# A nanobody against a bacterial TfoX N-terminal domain protein

The starting design is a nanobody (VHH) of 117 residues with no well-defined position on its target, a bacterial TfoX N-terminal domain-containing protein. All structures here are computed rather than measured, so every effect on binding is a prediction.

Target sequence: MPITFNPAIKLILDDLLLTHPLVHAGKMFGYPAYYVGKKLCMCVFEQGVGLKVPVETAAQLLERDPNVIPFMPLGRPKMREWIQINLSNAEDYKQYMPLFEESINYVHKQAEKTAKKTAQNIG

Starting nanobody: EVQLVESGGGLVQPGRSLTLSCAASGFTFSDFIMGWYRQAPGKQRELVAAILGRSTLYADSVKGRFTISRDNAKNSIYLQMNSLRPEDTALYYCAAAESFFEEELYWGQGTQVTVSS

Predicted structure:
């Protein structure tokens, strides 16, 4: 499989996400990616955006939003917290900003739990 | 303790072939994503190829010329490099990840490949 992604989506997500104080850009096996701390939050993948959300949110979107499919990079089995949003127009990702903020907050809470456990183990 | 040991680098002429090997220990080999990265002087380290199970991923610059493979019985991955070009000159690193979604990778020490007349 070649490493492919839509550059127009990357430009929109850069504009939407990189002003957020918790988010920094990186790459996930060559795909554009957005991290909170050391944890992957979102990536630009093929014709869409993969992102991590709470299991309940993922389940609701997979059932009710026709633009949402399971995120399965490299043919991995479905992961309950990972979804992919495919839109034909890159500008339309702006309508998902509330979901992106939910993802950032969710991943941030998980990163804080990891940091607290590490600090306690050092003590 | 995760250990990755690369071998097989060297000096080769353009158009020739070379096979890199990476021996792994200290983890459940079949469950990890494995891959090859390279870093040329003055450039950022870049992904060359990755393998998980039978699924493979290649950088555009090497597709059709390089092949990644995995031998679980030997806890090893390989990179077959054909039709080598001077721009393939780099320090090649074996890499391992516990999950596709983790930023932290385990790295080997690197093996130098130099493609020159």

Residues are numbered sequentially along each chain, not by an antibody scheme. Each step mutates the running best, initially the starting design, and is judged against it.

## The CDR3 and CDR1 loops

The first step, Phe100Lys + Glu103Tyr in the binder's CDR3, is predicted to be deleterious. It trades an aromatic ring for a positive charge and a negative charge for an aromatic ring. Neither design settles reliably on the target, so contacts cannot explain the difference.

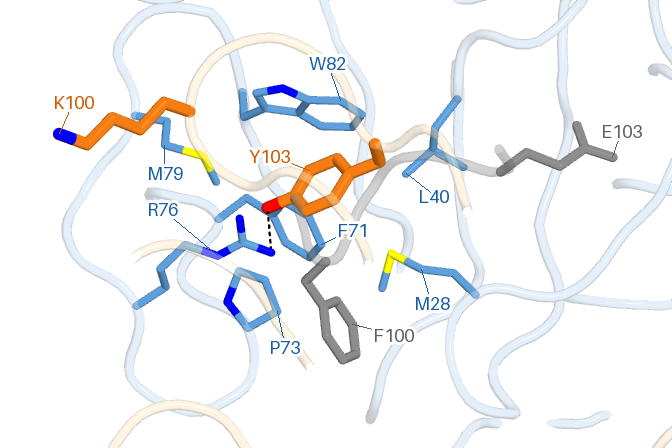
Phe100Lys + Glu103Tyr, with the old binder laid onto the new pose: old side chains are gray, new ones orange, and target residues, including Met28, Leu40 and Phe71, blue. Throughout, dashed lines are the polar contacts of just the one model drawn; some don't hold up in repeat predictions, and the text doesn't count them.

With Ile33Pro in CDR1, the modelled interface improves, and this variant becomes the running best. The nanobody now takes up a defined position, with its Pro33 against target Phe29. Proline restricts the backbone while offering a compact nonpolar ring, so it may hold CDR1 in a shape suited to that aromatic side chain.

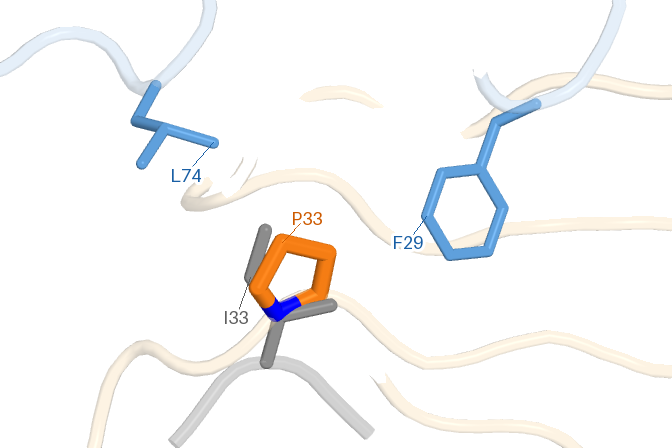
Ile33Pro beside target Phe29 and Leu74.

Phe100Ser + Glu103Asp is predicted to be strongly harmful. In the running best, binder Phe100 lies against target Met28, Leu40, Phe71, Pro73 and Leu74. Binder Glu103 hydrogen-bonds to target His24, rests against that residue and target Tyr35, and pairs its backbone with that of target Lys38. The variant has no dependable placement. Serine probably cannot cover the hydrophobic patch, and aspartate may be too short to reach the histidine, but the two effects cannot be separated.

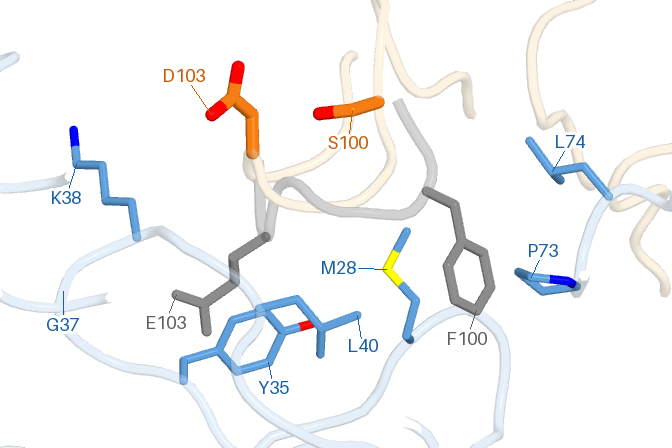
Phe100Ser + Glu103Asp laid onto the earlier design's pose, with target Met28, Tyr35, Lys38 and Leu40.

The predicted effect of Gly53Leu + Glu104Leu is negative. Binder Gly53, in CDR2, only grazes target Leu74, and binder Glu104 only grazes target Lys38. With both leucines present, the nanobody's position becomes uncertain. Such light contacts explain little, although the small size or backbone freedom of glycine may matter.

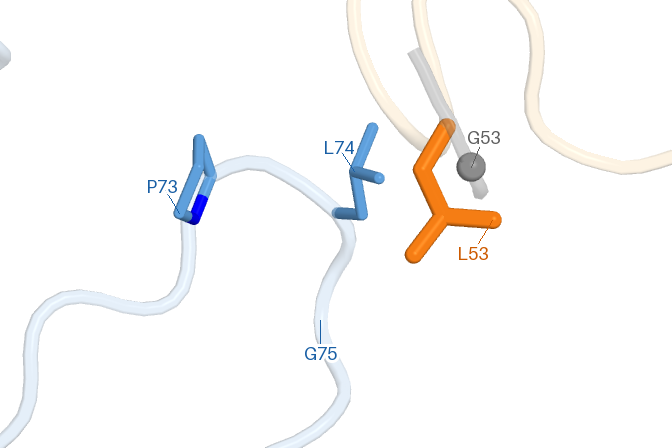
Gly53Leu near target Pro73, Leu74 and Gly75.

With Glu103Trp, the modelled interface deteriorates sharply. The glutamate's contacts with target His24, Tyr35 and Lys38 give way to a complex with no settled arrangement. Because this mutation stands alone, it suggests that the site prefers a flexible hydrogen-bond acceptor to a bulky indole.

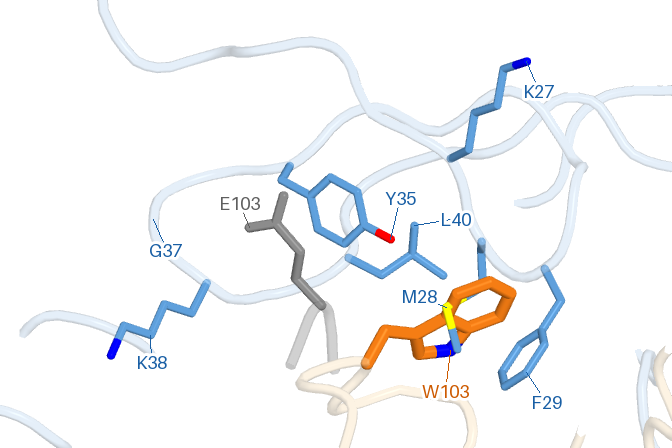
Glu103Trp laid onto the earlier design's pose, among target Met28, Tyr35, Lys38 and Leu40.

## Around target Phe29

Asp31Gly + Gly35Ser, both in CDR1, is predicted to be highly deleterious. Binder Asp31 has no persistent partner in the running best, and binder Gly35 merely brushes target Phe29, yet the variant loses its defined position. The contacts do not account for this; a looser loop or crowding by the serine are possibilities.

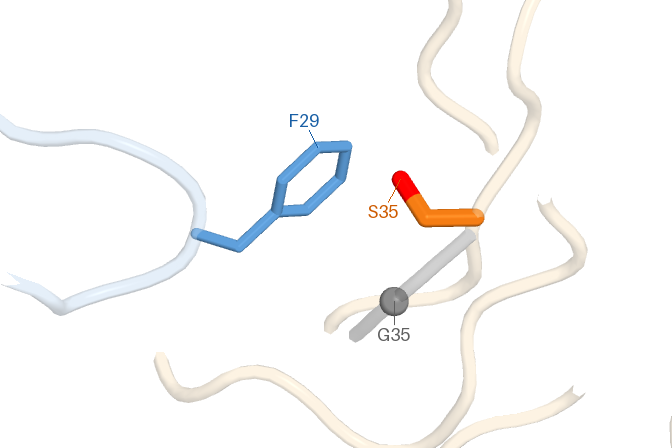
Gly35Ser with target Phe29.

For Pro33Phe + Gly53Met, the predicted effect is strongly negative. Large side chains replace the binder proline that lies on target Phe29 and the binder glycine beside target Leu74, and no reliable arrangement remains. Added bulk or altered loop geometry at either site could be responsible.

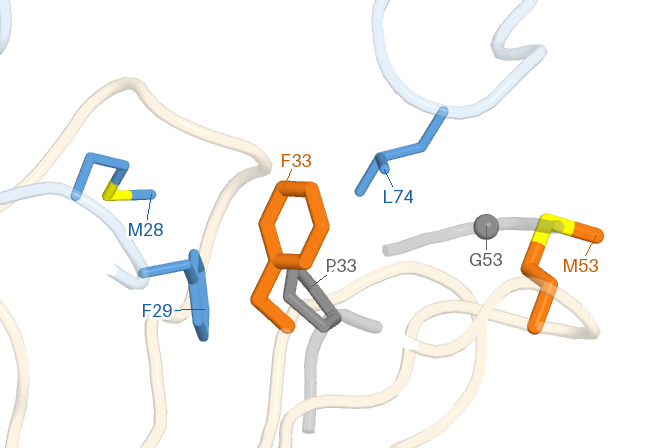
Pro33Phe + Gly53Met with target Met28, Phe29 and Leu74.

Met34Gln + Ala97Pro is predicted to be harmful. Locally little changes: binder residue 34 still skims target Phe29, and binder residue 97 still lies against it. The contacts shift in CDR2 instead. Binder Ser55 and Thr56 engage target Ile3, binder Leu57 moves from target Tyr31 to Gly30, and binder Tyr58 loses its backbone hydrogen bond to target Met1. Since the side chain at position 34 usually points into a nanobody's core, an indirect effect on shape is plausible. The running best still carries only Ile33Pro.

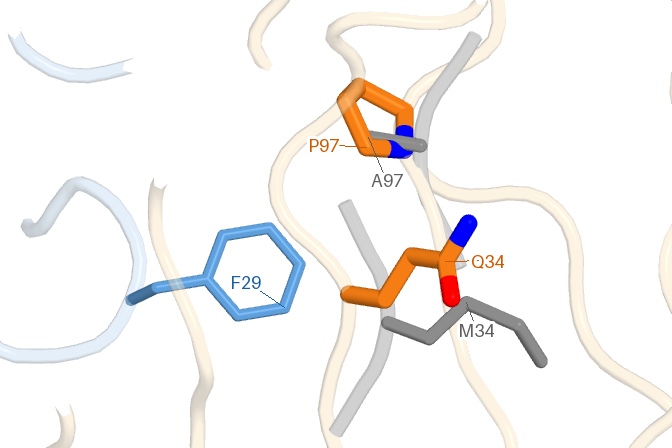
Met34Gln + Ala97Pro around target Phe29.

## CDR2, CDR3 and the target's N-terminus

With Thr56Asp + Phe101Tyr, the modelled interface improves greatly, and both mutations enter the running best. Binder residue 56 keeps its backbone hydrogen bond to target Met1. Binder residue 101 keeps its own to target Leu40 and stays against target Leu40, Phe71 and Trp82, while exchanging Met79 for Pro73. Elsewhere, binder Leu52 gains target Tyr31, binder Phe100 gains target Cys43, and binder Ala97 shifts from target Phe29 to Met28. This suggests a closer overall fit, which the step cannot assign to either mutation.

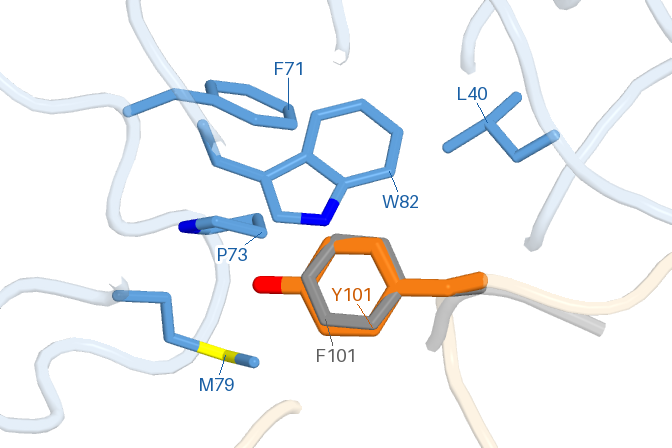
Phe101Tyr among target Leu40, Phe71, Pro73, Met79 and Trp82.

Asp56Ser + Leu57Arg is predicted to be beneficial and is carried forward. Binder Ser56 preserves the backbone bond to target Met1. Like the leucine before it, binder Arg57 lies along target Met1 and Ile3, but it now hydrogen-bonds to target Tyr31 and forms a salt bridge with target Glu46. Arginine seems suited to this mixed surface, having a nonpolar stem and a charged tip. Binder Leu52 also gains target Leu74, and binder Tyr58 adds a backbone bond to target Ile3, while a salt bridge between binder Asp31 and target Arg76 is lost.

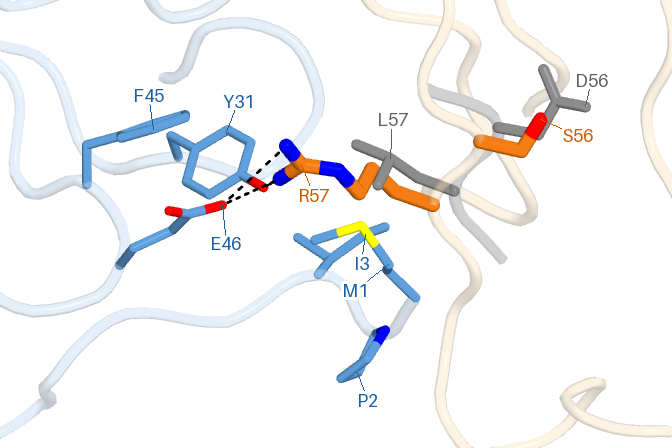
Asp56Ser + Leu57Arg with target Met1, Ile3, Tyr31 and Glu46.

Ala95Gln, at the base of CDR3, has a negative predicted effect. The glutamine presses against target Phe29, which alanine scarcely reaches, and binder Asp31 regains its salt bridge to target Arg76. However, binder Leu52, Glu103 and Leu105 lose their packing against target Leu74, His24 and Phe29, respectively. The longer side chain appears to gain its contact at the expense of others.

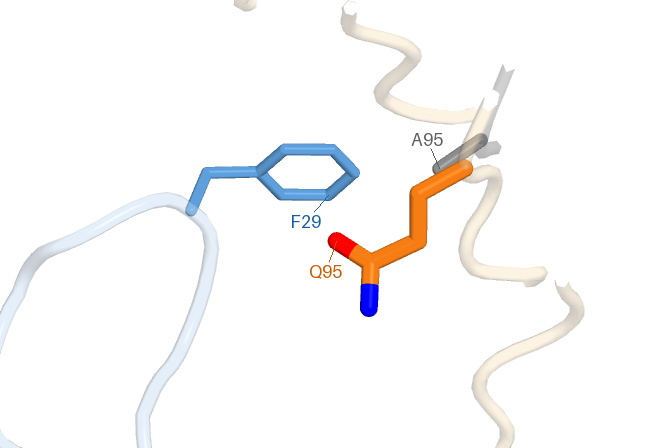
Ala95Gln next to target Phe29.

Arg57Ala + Tyr101Phe is predicted to be very harmful. Binder Ala57 touches only target Ile3, giving up target Met1, the hydrogen bond to Tyr31 and the salt bridge to Glu46. Binder Phe101 retains all the tyrosine's contacts, and binder Phe100 gains target Tyr31. The losses point toward position 57, although this pair alone cannot establish that.

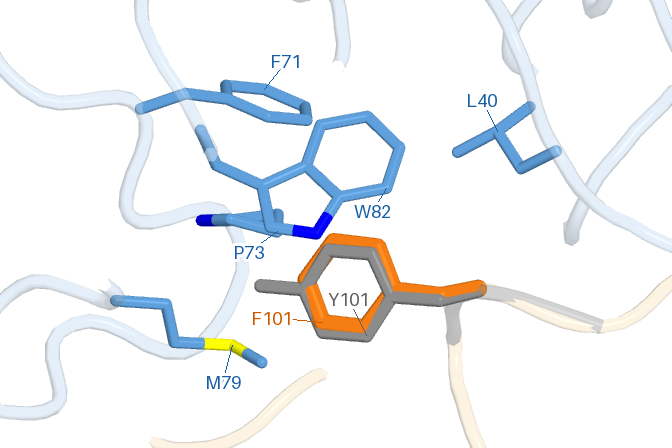
Tyr101Phe with target Leu40, Phe71, Pro73, Met79 and Trp82.

## Target Met28, Phe29 and the loop bearing Arg76

The modelled interface deteriorates severely with Pro33Ile + Arg54Ser. Binder Ile33 reaches target Leu74 as well as Phe29. Binder Arg54 lies against target Arg76 despite their like charges, whereas Ser54 has no lasting partner. Binder Leu52 loses target Phe29, binder Ala97 loses target Met28, and binder Ser56 loses its backbone bond to target Met1. New contacts from binder Arg57 to target Leu74 and from binder Phe100 to target Tyr31 evidently do not compensate, nor does removing an apparent repulsion.

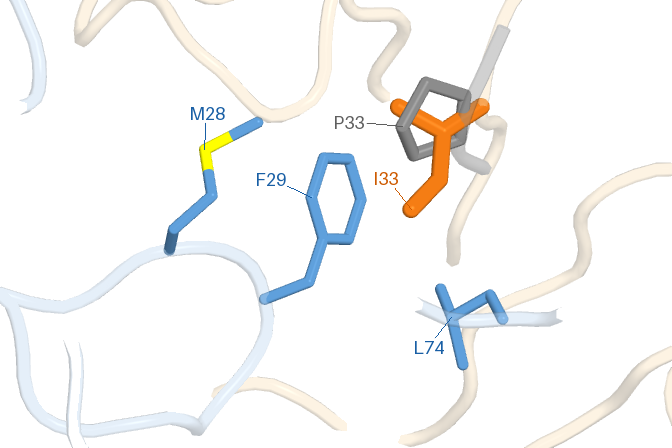
Pro33Ile beside target Met28, Phe29 and Leu74.

Gly53Asp + Leu105Glu is predicted to be strongly deleterious. Binder Asp53 forms a salt bridge with target Arg76, but Glu105 abandons the contacts that the binder's leucine makes with target Met28 and Phe29. Binder Ala97 also leaves target Met28, and binder Glu103 loses its packing against target His24 and Lys38. A carboxylate is costly to bury against nonpolar groups, which may outweigh the new ion pair, though the loss of glycine could also contribute.

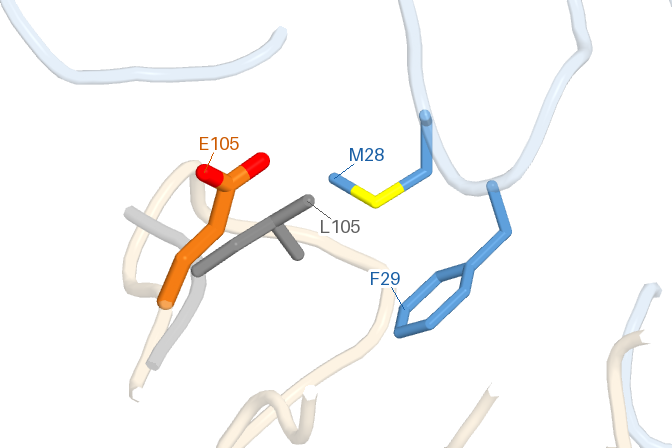
Leu105Glu with target Met28 and Phe29.

## Aromatic and charged side chains of CDR3 and CDR2

The predicted effect of Phe100Arg is large and negative. The binder's phenyl ring lies among target Met28, Leu40, Cys43, Phe71 and Pro73, and with arginine the nanobody cannot be placed reliably. This nonpolar patch probably offers little to compensate for burying a charge, a reading consistent with the earlier lysine variant.

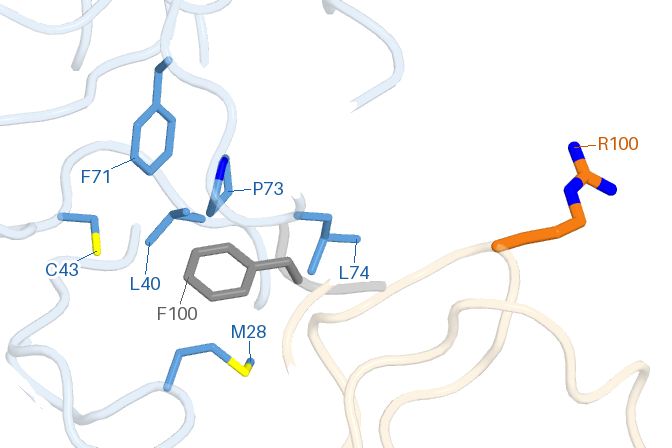
Phe100Arg laid onto the earlier design's pose, with target Met28, Leu40, Cys43 and Phe71.

Arg57Met is predicted to be deleterious. Methionine rests on target Tyr31 but lacks the arginine's hydrogen bond, its salt bridge to target Glu46 and its contacts with target Met1 and Ile3. Binder Tyr58 also loses its backbone bonds to those N-terminal residues. A long side chain alone seems insufficient, and the arginine's polar tip may help keep this stretch of CDR2 aligned.

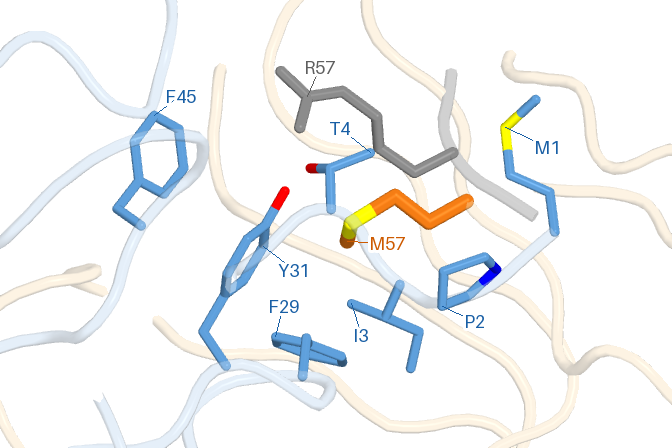
Arg57Met near target Met1, Ile3, Tyr31 and Phe45.

Tyr101Phe by itself is predicted to be neutral, and the running best keeps its tyrosine. Either residue forms the backbone bond to target Leu40 and lies against target Leu40, Phe71, Pro73, Met79 and Trp82, so the hydroxyl appears dispensable here. This implicates Arg57Ala in the large predicted cost of Arg57Ala + Tyr101Phe. It also cautions against crediting the tyrosine for the gain from Thr56Asp + Phe101Tyr, which arises with a different CDR2 sequence.

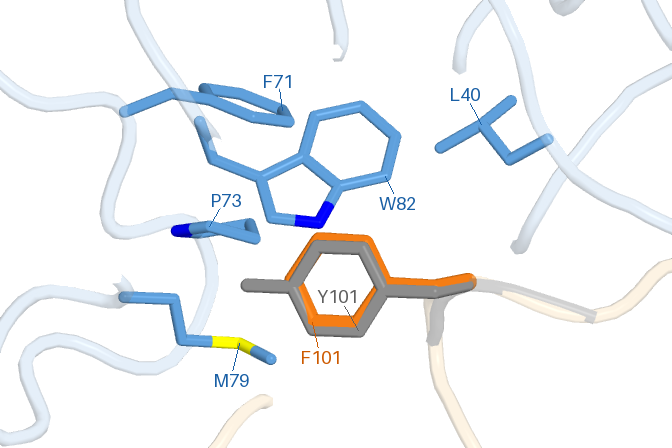
Tyr101Phe among target Leu40, Phe71, Pro73, Met79 and Trp82.

With Gly35Phe + Glu103Gln, the modelled interface deteriorates greatly. In the running best, binder Gly35 lightly touches target Phe29, and binder Glu103 engages target His24, Tyr35 and Lys38; the variant has no clear placement. The new ring may crowd target Phe29, or the neutral amide may be a poorer partner for the histidine, and the pair leaves the cause open.

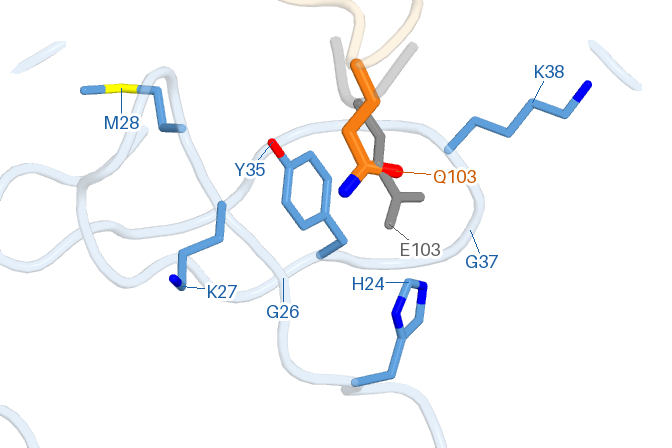
Glu103Gln with target His24, Tyr35 and Lys38.

## The interface as a whole

The best design overall carries Ile33Pro + Thr56Ser + Leu57Arg + Phe101Tyr. Its modelled interface is well defined and greatly improved over the start.

Final nanobody: EVQLVESGGGLVQPGRSLTLSCAASGFTFSDFPMGWYRQAPGKQRELVAAILGRSSRYADSVKGRFTISRDNAKNSIYLQMNSLRPEDTALYYCAAAESFYEEELYWGQGTQVTVSS

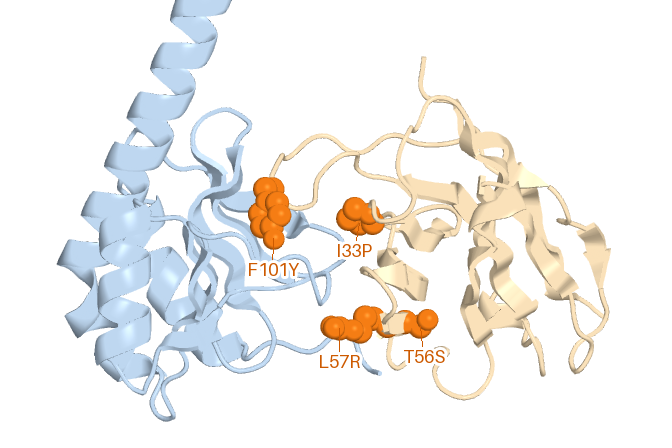
The final complex, with the target pale blue, the binder pale orange and the side chains that differ from the start as orange spheres.

The predictions favor a binder that covers two neighboring hydrophobic features. Target Phe29 is surrounded by binder Pro33, Ala50, Leu52 and Leu105, together with framework Tyr37 and Leu47, and proline is the preferred residue among those tried at 33. The patch around target Leu40, Phe71 and Pro73 takes two aromatic rings from CDR3: phenylalanine at 100, and either tyrosine or phenylalanine at 101.

At the margins, the predictions favor specific polar partners. Arginine at binder position 57 meets target Tyr31 and Glu46, while the backbone on either side of it pairs with the target's N-terminus. Glutamate at binder position 103 hydrogen-bonds to target His24. Binder Glu102 adds a salt bridge to target Lys39, although its contribution is untested.

The predictions disfavor positive charge at binder position 100, tryptophan at 103, glutamine at 95 and nonpolar replacements at 57. They also argue for keeping glycine at 35 and 53 and leucine at 105, though that evidence comes only from paired mutations. An added contact or salt bridge is not in itself a predicted gain, particularly when existing packing is lost along with it.